Mutating a nanobody against a Methanocella DGC domain protein

The target, a DGC domain protein from Methanocella (possibly one domain of it): MGTNSSDGTIALLTCSSPSNAGRIAIRAAVTLLQFNPGRMEWAQLKQPIEDIEEVARSADKILIIDGCPTCCVEKKLGEMGMKADGHVIVTDLLGITKSMADIKGEEVRKVIEAIDRL

The starting binder, a 123-residue nanobody: QVQLVESGGGLVQAGGSLRLSCTASGRTSELDAMAWFRQAPGKERDRVSAITLDFNITWYHDSVKGRFTISRDNAKNTVYLQMNSLKPEDTAVYYCAARDKGSRPGIDYADYWGQGTQVTVSS

Here is the predicted structure of the unmutated complex.
């Protein structure tokens, strides 16, 4: 599984949107960090570019969770001359519309499962 | 402060089942996850399973997937580890652990630990 490799570290990059899709991405990231201590580092798009770049460059593998097809995280990574090893888009994965609705545990669970498969 | 009390350990034949329980008391509203770890003689302590206290999202070590199930009761202060199809290599002291909200992942995986309960699986 992508998050349980016995070697190497993972950078997990997420959007920071307040929408349902963004909150699902952030909640999934927090949970993945909880389950992968010492193996995963997390950065959000709202952070300074140098912090995002440090997290991405220090890892052996880069995984992205974007909230919607605009793919702001992927674009930011491309601006830094880097490419993700795996990419999940929340609205596409779940078949949901971006909104301000409350998020559900099953939505977060599905994103985590998708990341684990990468 | 949080106190964790485990129960349900014992001796069982290979292929058998046990259910461990862990009850948390004290300032439990500050917890965001609970977990089971195990340690066999001469080995490092390994995380076996974990559950988040917000959405009940579960995690399992590959060695126990499909055989062990972590769950909570409706009171939310007790977690269980149902252990099926037990193997001799599952023999260990099993520890309940819990984590405070806002703790960052890292070298300190849990903020509170139980005393442990022995599980012995014989051939």
């Amino acid at each position: 599984m992508g998050t349980n490799s016995s070697d190497g570290t993972i950078a997990l990059l997420t959007c920071s949107s307040p929408s349902n899709a963004g909150r699902i991405a952030i909640r999934a990231a927090v949970t993945l960090l909880q389950f992968n201590p010492g193996r995963m580092e997390w950065a959000q798009l709202k952070q300074p570019i140098e912090d995002i770049e440090e997290v991405a460059r220090s890892a052996d593998k880069i995984l992205i969770i974007d909230g919607c097809p605009t793919c702001c995280v992927e674009k930011k990574l491309g601006e830094m001359g880097m490419k993700a090893d795996g990419h999940v888009i929340v609205t596409d994965l779940l078949g949901i519309t971006k909104s301000m609705a409350d998020i559900k545990g099953e939505e977060v669970r599905k994103v985590i499962e998708a990341i684990d498969r990468l | 402060q949080v106190q964790l009390v485990e129960s349900g350990g014992g001796l069982v034949q290979a292929g058998g089942s046990l259910r461990l329980s862990c009850t948390a008391s004290g300032r439990t509203s500050e917890l965001d996850a609970m977990a089971w770890f195990r340690q066999a003689p001469g080995k490092e302590r390994d995380r076996v399973s974990a559950i988040t206290l917000d959405f009940n999202i579960t995690w399992y070590h590959d060695s126990v997937k499909g055989r062990f199930t972590i769950s909570r009761d409706n009171a939310k202060n007790t977690v269980y580890l149902q252990m099926n199809s037990l193997k001799p290599e599952d023999t260990a002291v099993y520890y309940c652990a819990a984590r405070d909200k806002g703790s960052r992942p890292g070298i300190d995986y849990a903020d509170y630990w139980g005393q442990g309960t022995q599980v012995t699986v014989s051939s």

The site combines helical target residues, including Arg27, Gln34, Phe35, Val108 and Ile112, with loop residues such as Pro37 and Ile103. The binder meets it with all three CDR loops and framework residue Arg47. Numbering is sequential along each chain and follows no antibody scheme.

All structures and mutation effects here are computed rather than measured. Each design is compared with the parent sequence, meaning the best one so far.

1. The mutation F55L, in CDR2, is classed as affinity-reducing in the prediction. The binder's Phe55 lies against target Arg27, Ile103, Lys104, Gly105 and Val108, whereas leucine reaches only Arg27 and Gly105. Elsewhere, binder Asp32 loses its hydrogen bond to target Gln34, and contacts with target Pro37 and Ile112 are lost. A flat ring probably covers this patch better than a smaller, branched side chain. The parent stays.

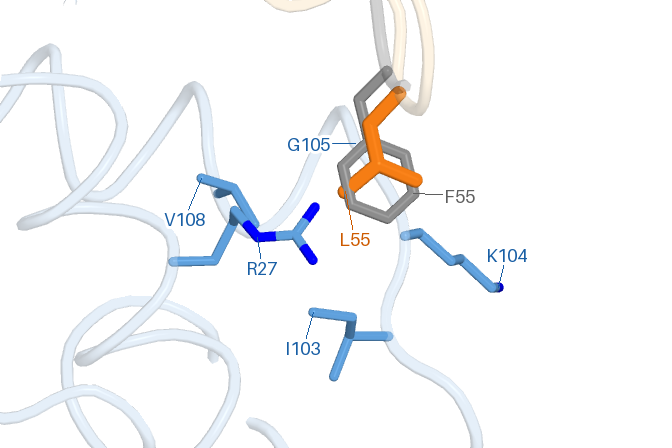
F55L beside target Arg27, Ile103, Lys104, Gly105 and Val108, with the old side chain gray, the new one orange and target residues blue. The close-ups each come from a single predicted structure, whose polar contacts are dashed; the text goes by what most predictions agree on, which may be fewer bonds.

2. Set against the parent sequence, T58S in CDR2 is predicted to be equivalent. Threonine and serine both only graze target Phe35, so the deleted methyl group seems to contribute little. The mutation is not kept.

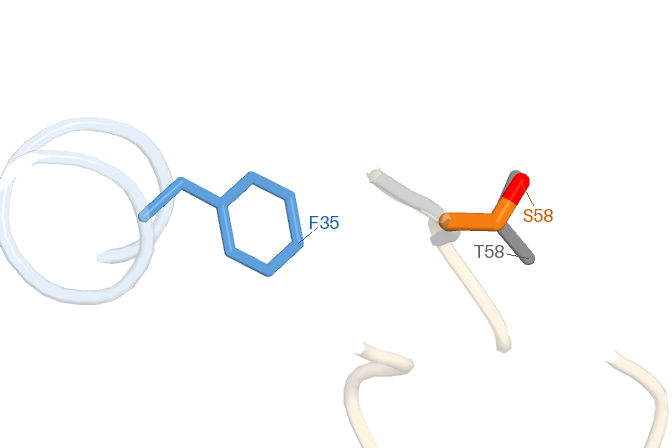
T58S near target Phe35.

3. From what the model says, T52D in CDR2 likely diminishes binding greatly. The binder's Thr52 rests against target Phe35, but with aspartate the complex can no longer be placed reliably. A plausible reason is the cost of burying a carboxylate beside a nonpolar ring. Thr52 stays.

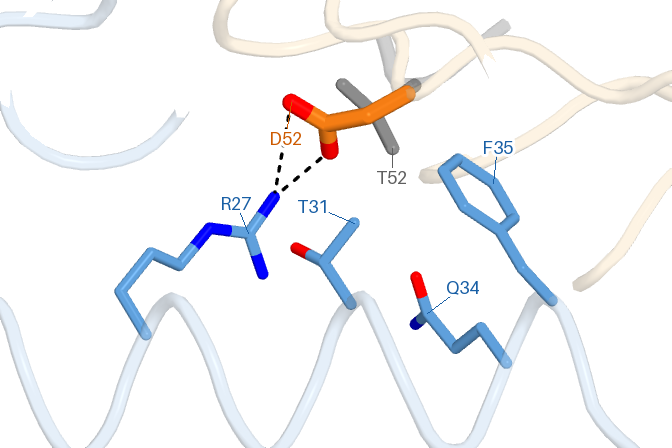
T52D with target Arg27, Thr31, Gln34 and Phe35.

4. With D54S, also in CDR2, the binder is expected to bind worse. Its Asp54 forms a salt bridge with target Arg27, which the short, neutral serine hardly reaches. Binder Phe55 also slips off target Val108. Serine apparently gives up the charge pair and offers nothing in exchange, and the parent stands.

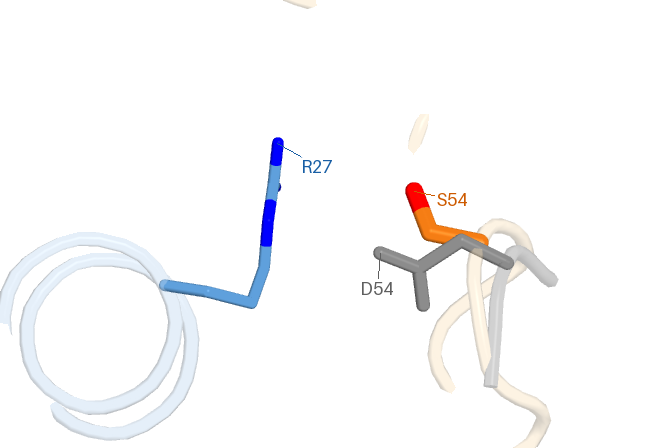
D54S opposite target Arg27.

5. The CDR2 mutation I57M is classed as neutral for predicted affinity. The binder's Ile57 sits against target Phe35, Val108 and Ile112. The longer, flexible methionine keeps these and adds target Thr31, Gly105 and Arg109, while binder Arg47 stops lying against target Phe35. Either hydrophobic side chain seems to suit the spot, and touching more residues need not improve a design. Ile57 is retained.

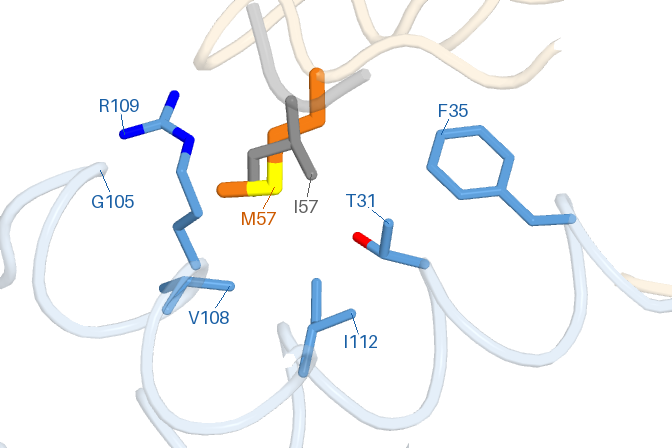
I57M among target Thr31, Phe35, Gly105, Val108, Arg109 and Ile112.

6. A design combining N56T in CDR2 with R99P and G106K in CDR3 is predicted to bind far more weakly than the parent. In the parent, binder Arg99 leans on target Gln34, Asn56 brushes target Arg109, and Gly106 skims target Pro37 and Gly38. The mutant has no dependable binding arrangement. Adding proline or removing glycine can reshape a loop, but the three effects cannot be separated. All are dropped.

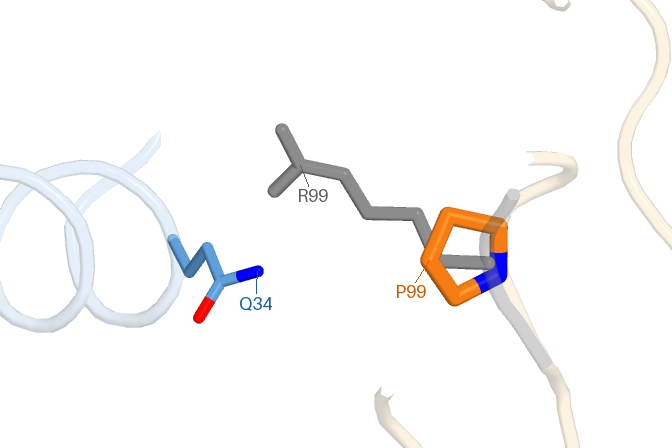
R99P near target Gln34, with the variant laid onto the parent's pose.

7. According to the model, D32H in CDR1 likely weakens binding. The binder's Asp32 hydrogen-bonds to target Gln34, while histidine merely rests against it. The glutamine amide seems to want a well-placed polar partner, which the bulkier ring does not supply here. The parent is unchanged.

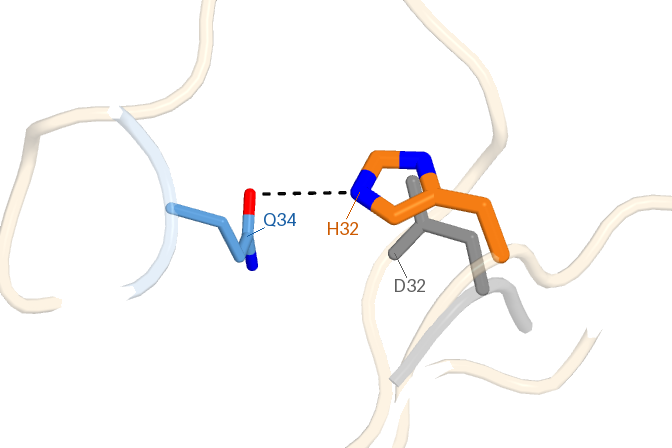
D32H beside target Gln34.

8. As for T52P and I57P in CDR2 together with R99Y in CDR3, predicted binding ends up much worse. The original residues all touch the target: Thr52 meets its Phe35, Ile57 its Phe35, Val108 and Ile112, and Arg99 its Gln34. The model cannot settle on a complex for the mutant. Two prolines could distort the CDR2 backbone, though no single mutation can be blamed. None is kept.

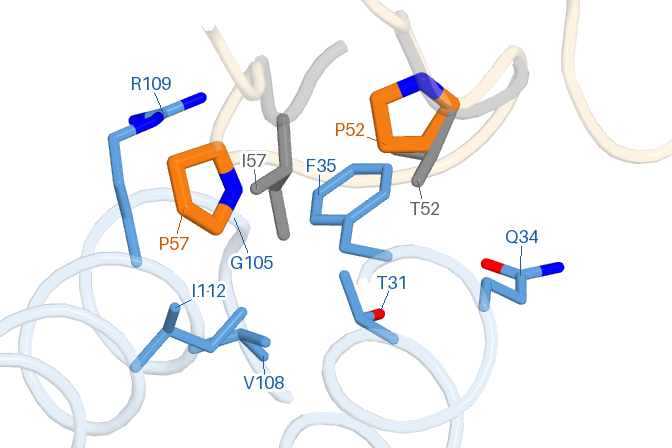
I57P and T52P laid onto the parent's pose, with target residues including Phe35, Val108 and Ile112.

9. The prediction classes N56R, in CDR2, as strongly affinity-reducing. The binder's Asn56 has only a glancing contact with target Arg109, yet with arginine the docking becomes uncertain. So light a contact does not explain the size of the loss. Repulsion between the arginines or an altered CDR2 turn are possibilities. Asn56 stays.

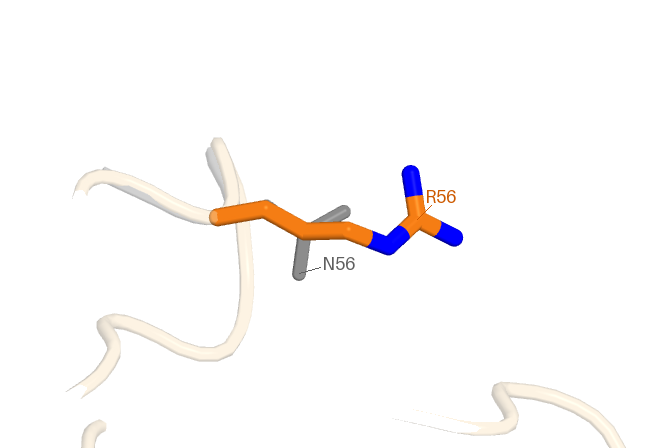
N56R, with no target residue close enough to be drawn.

10. F55L in CDR2, now joined by R99L and Y109D in CDR3, is modelled as roughly equivalent to the parent. Binder Leu55 contacts only target Arg27 and Ile103, Leu99 scarcely meets target Gln34, and Asp109 gives up the tyrosine's contact with target Pro37. Binder Ile57 gains target Arg27 but loses Ile112, and contacts from binder Arg47 and Pro105 also lapse. Since F55L alone is unfavorable, the other mutations may compensate, but the contacts do not show how. The parent stands.

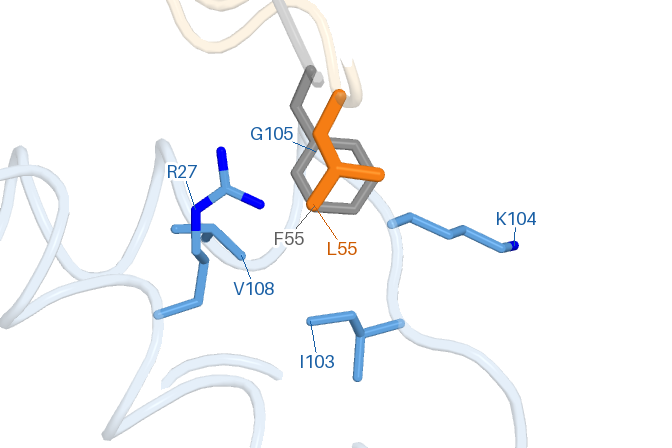
F55L in the triple mutant, with target Arg27, Ile103, Lys104, Gly105 and Val108.

11. By the model's account, I107S in CDR3 likely enhances binding. The binder's Ile107 has no consistent contact with the target, and serine only just reaches target Pro37. That hardly accounts for the gain, though a small polar residue may let the loop settle more comfortably. This design becomes the parent sequence.

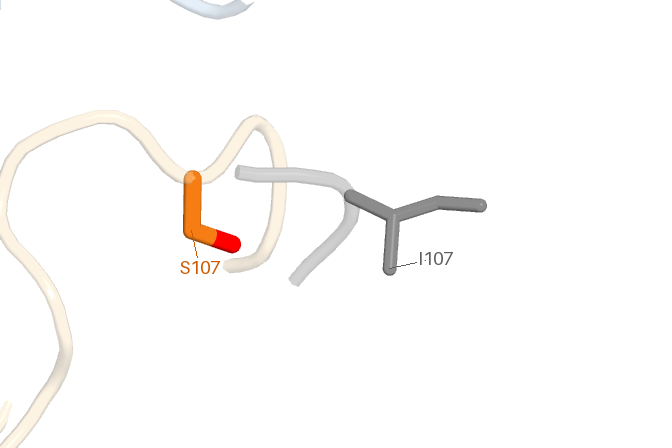
I107S, with the old binder laid onto the new pose and no target residue close enough to be drawn.

12. With A33L in CDR1, the binder is expected to bind better. Its Ala33 lightly touches target Gln34, and leucine extends that light contact to target Phe35. The larger nonpolar side chain may fill space at the edge of the ring or steady the binder's own loops. The parent now carries I107S and A33L.

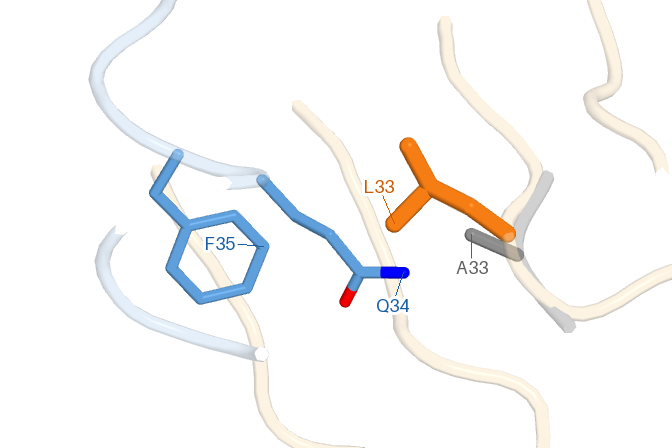
A33L near target Gln34 and Phe35.

13. On this background, F55L alone is classed as lowering predicted affinity. Binder Phe55 covers the same target patch as before and now has a backbone hydrogen bond to target Arg109. Leucine loses that bond and retains only target Arg27 and Gly105. Binder Leu33 moves against target Gln34, but Arg47 loses target Pro37 and Ile57 loses target Ile112. The pattern echoes design 1, and Phe55 stays.

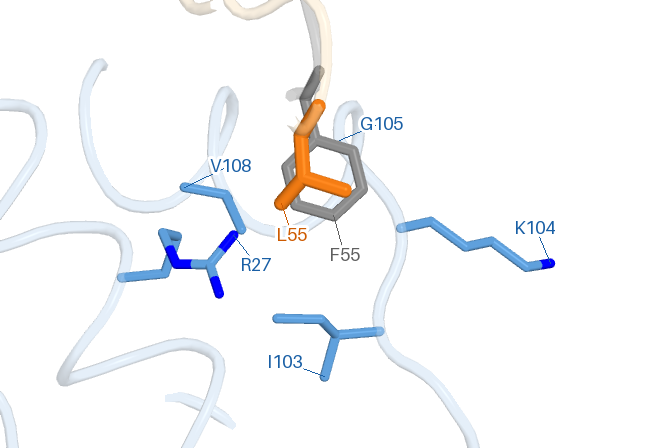
F55L on the updated parent, with target Arg27, Ile103, Lys104, Gly105 and Val108.

14. Compared with the parent, D54Y in CDR2 is predicted to be equivalent. The salt bridge to target Arg27 disappears, and the tyrosine lies against that arginine instead. Aromatic rings pair well with arginine side chains, which may supply the compensation that serine lacks in design 4. Negative charge thus seems optional here, but with no gain, Asp54 is retained.

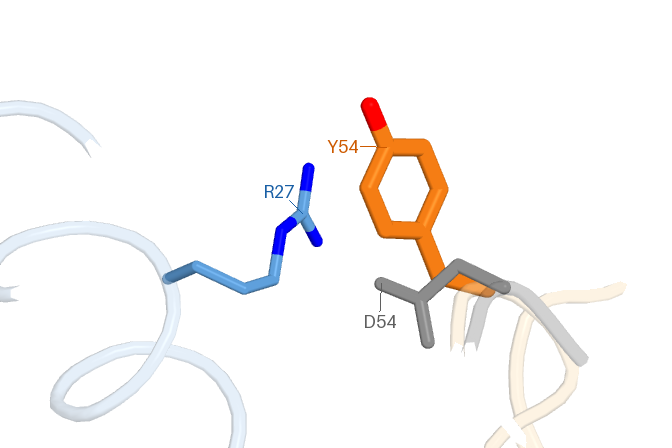
D54Y against target Arg27.

15. The model suggests that F55W in CDR2 likely diminishes binding. Tryptophan preserves the phenylalanine's contacts with target Arg27, Ile103, Lys104, Gly105 and Val108, as well as the backbone bond to Arg109. The only loss is between binder Ile57 and target Thr31, so the contacts say little about the cause. The larger ring may nudge its neighbor out of place. The parent stays.

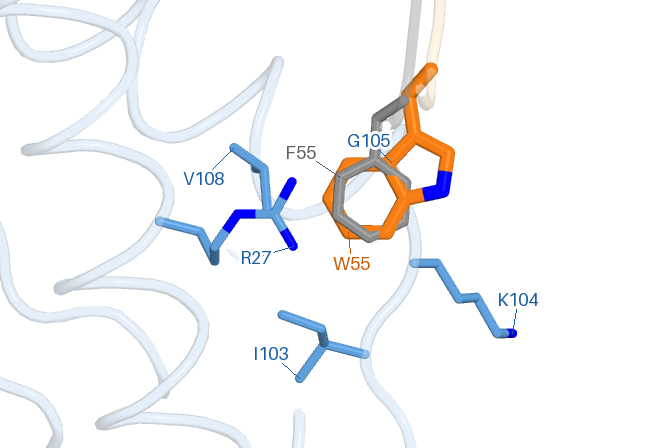
F55W with target Arg27, Ile103, Lys104, Gly105 and Val108.

16. With D32S in CDR1 plus R99K and R104K in CDR3, the binder ends up binding better in the prediction. Its Ser32 keeps the hydrogen bond to target Gln34. Binder Lys99 gives up the arginine's faint contact with that residue, and binder position 104 has no lasting target contact before or after. Meanwhile binder Leu33 settles against target Gln34, and binder Pro105 gains a backbone-to-backbone hydrogen bond with it. A closer fit around this glutamine may explain the gain, though no one mutation can take the credit. All three enter the parent sequence.

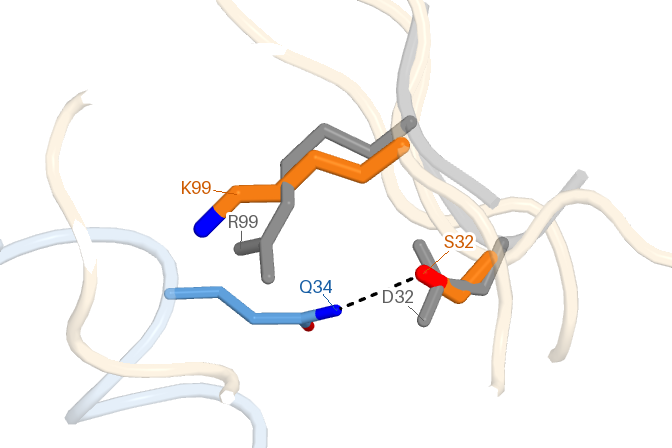
D32S and R99K around target Gln34.

17. The CDR2 mutation T52I is computed to be affinity-reducing. Threonine contacts only target Phe35, while isoleucine also reaches target Thr31 and Gln34. However, the backbone hydrogen bond between binder Pro105 and target Gln34 is lost. The extra bulk may crowd the glutamine, or the threonine hydroxyl may be missed. Thr52 stays.

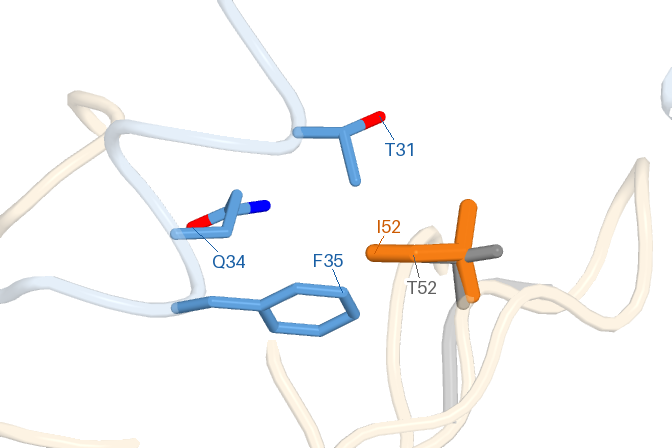
T52I with target Thr31, Gln34 and Phe35.

The best overall is design 16, which carries D32S, A33L, R99K, R104K and I107S. It is predicted to bind far better than the starting nanobody, and its interface is modelled with confidence.

Final sequence: QVQLVESGGGLVQAGGSLRLSCTASGRTSELSLMAWFRQAPGKERDRVSAITLDFNITWYHDSVKGRFTISRDNAKNTVYLQMNSLKPEDTAVYYCAAKDKGSKPGSDYADYWGQGTQVTVSS

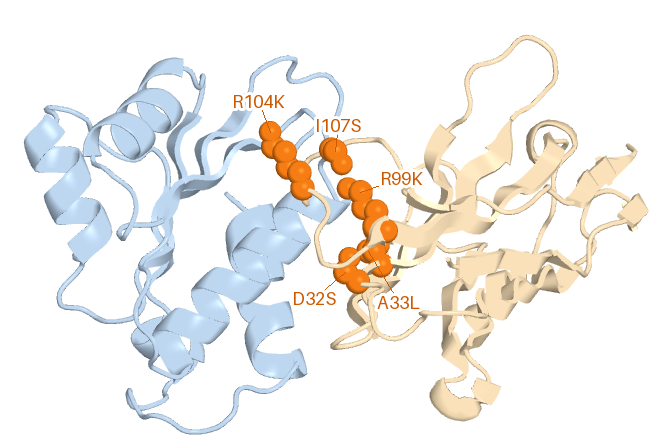
The final complex, with the target pale blue, the binder pale orange and side chains that differ from the start as orange spheres.

What does this target want? The predictions favor a snug enclosure of its Phe35 by binder Arg47, Ala50, Thr52, Ile57 and Trp59. Position 52 does best as the small, neutral threonine, and position 57 accepts hydrophobic isoleucine or methionine. Phenylalanine at binder position 55, over target Ile103, Lys104, Gly105 and Val108, is preferred to leucine or tryptophan. Opposite target Arg27, binder position 54 needs a side chain that engages it, either aspartate by charge or tyrosine by surface contact.

The predictions also favor a small hydrogen-bonding residue at binder position 32, facing target Gln34, with leucine next door at 33 and serine at 107. Backbone atoms carry part of the final interface: binder Arg47 bonds to the main chain of target Gln34 and Phe35, and binder Pro105 and Gly106 make backbone bonds with target Gln34 and Gly38. Binder Pro105 also rests on target Val30 and Leu33, and binder Asp108 on target Pro37.

On the binder, the predictions argue against aspartate or isoleucine at 52, serine at 54, arginine at 56 and histidine at 32. Loop prolines at 52, 57 and 99 also warrant caution, although they appear only in combination with other mutations.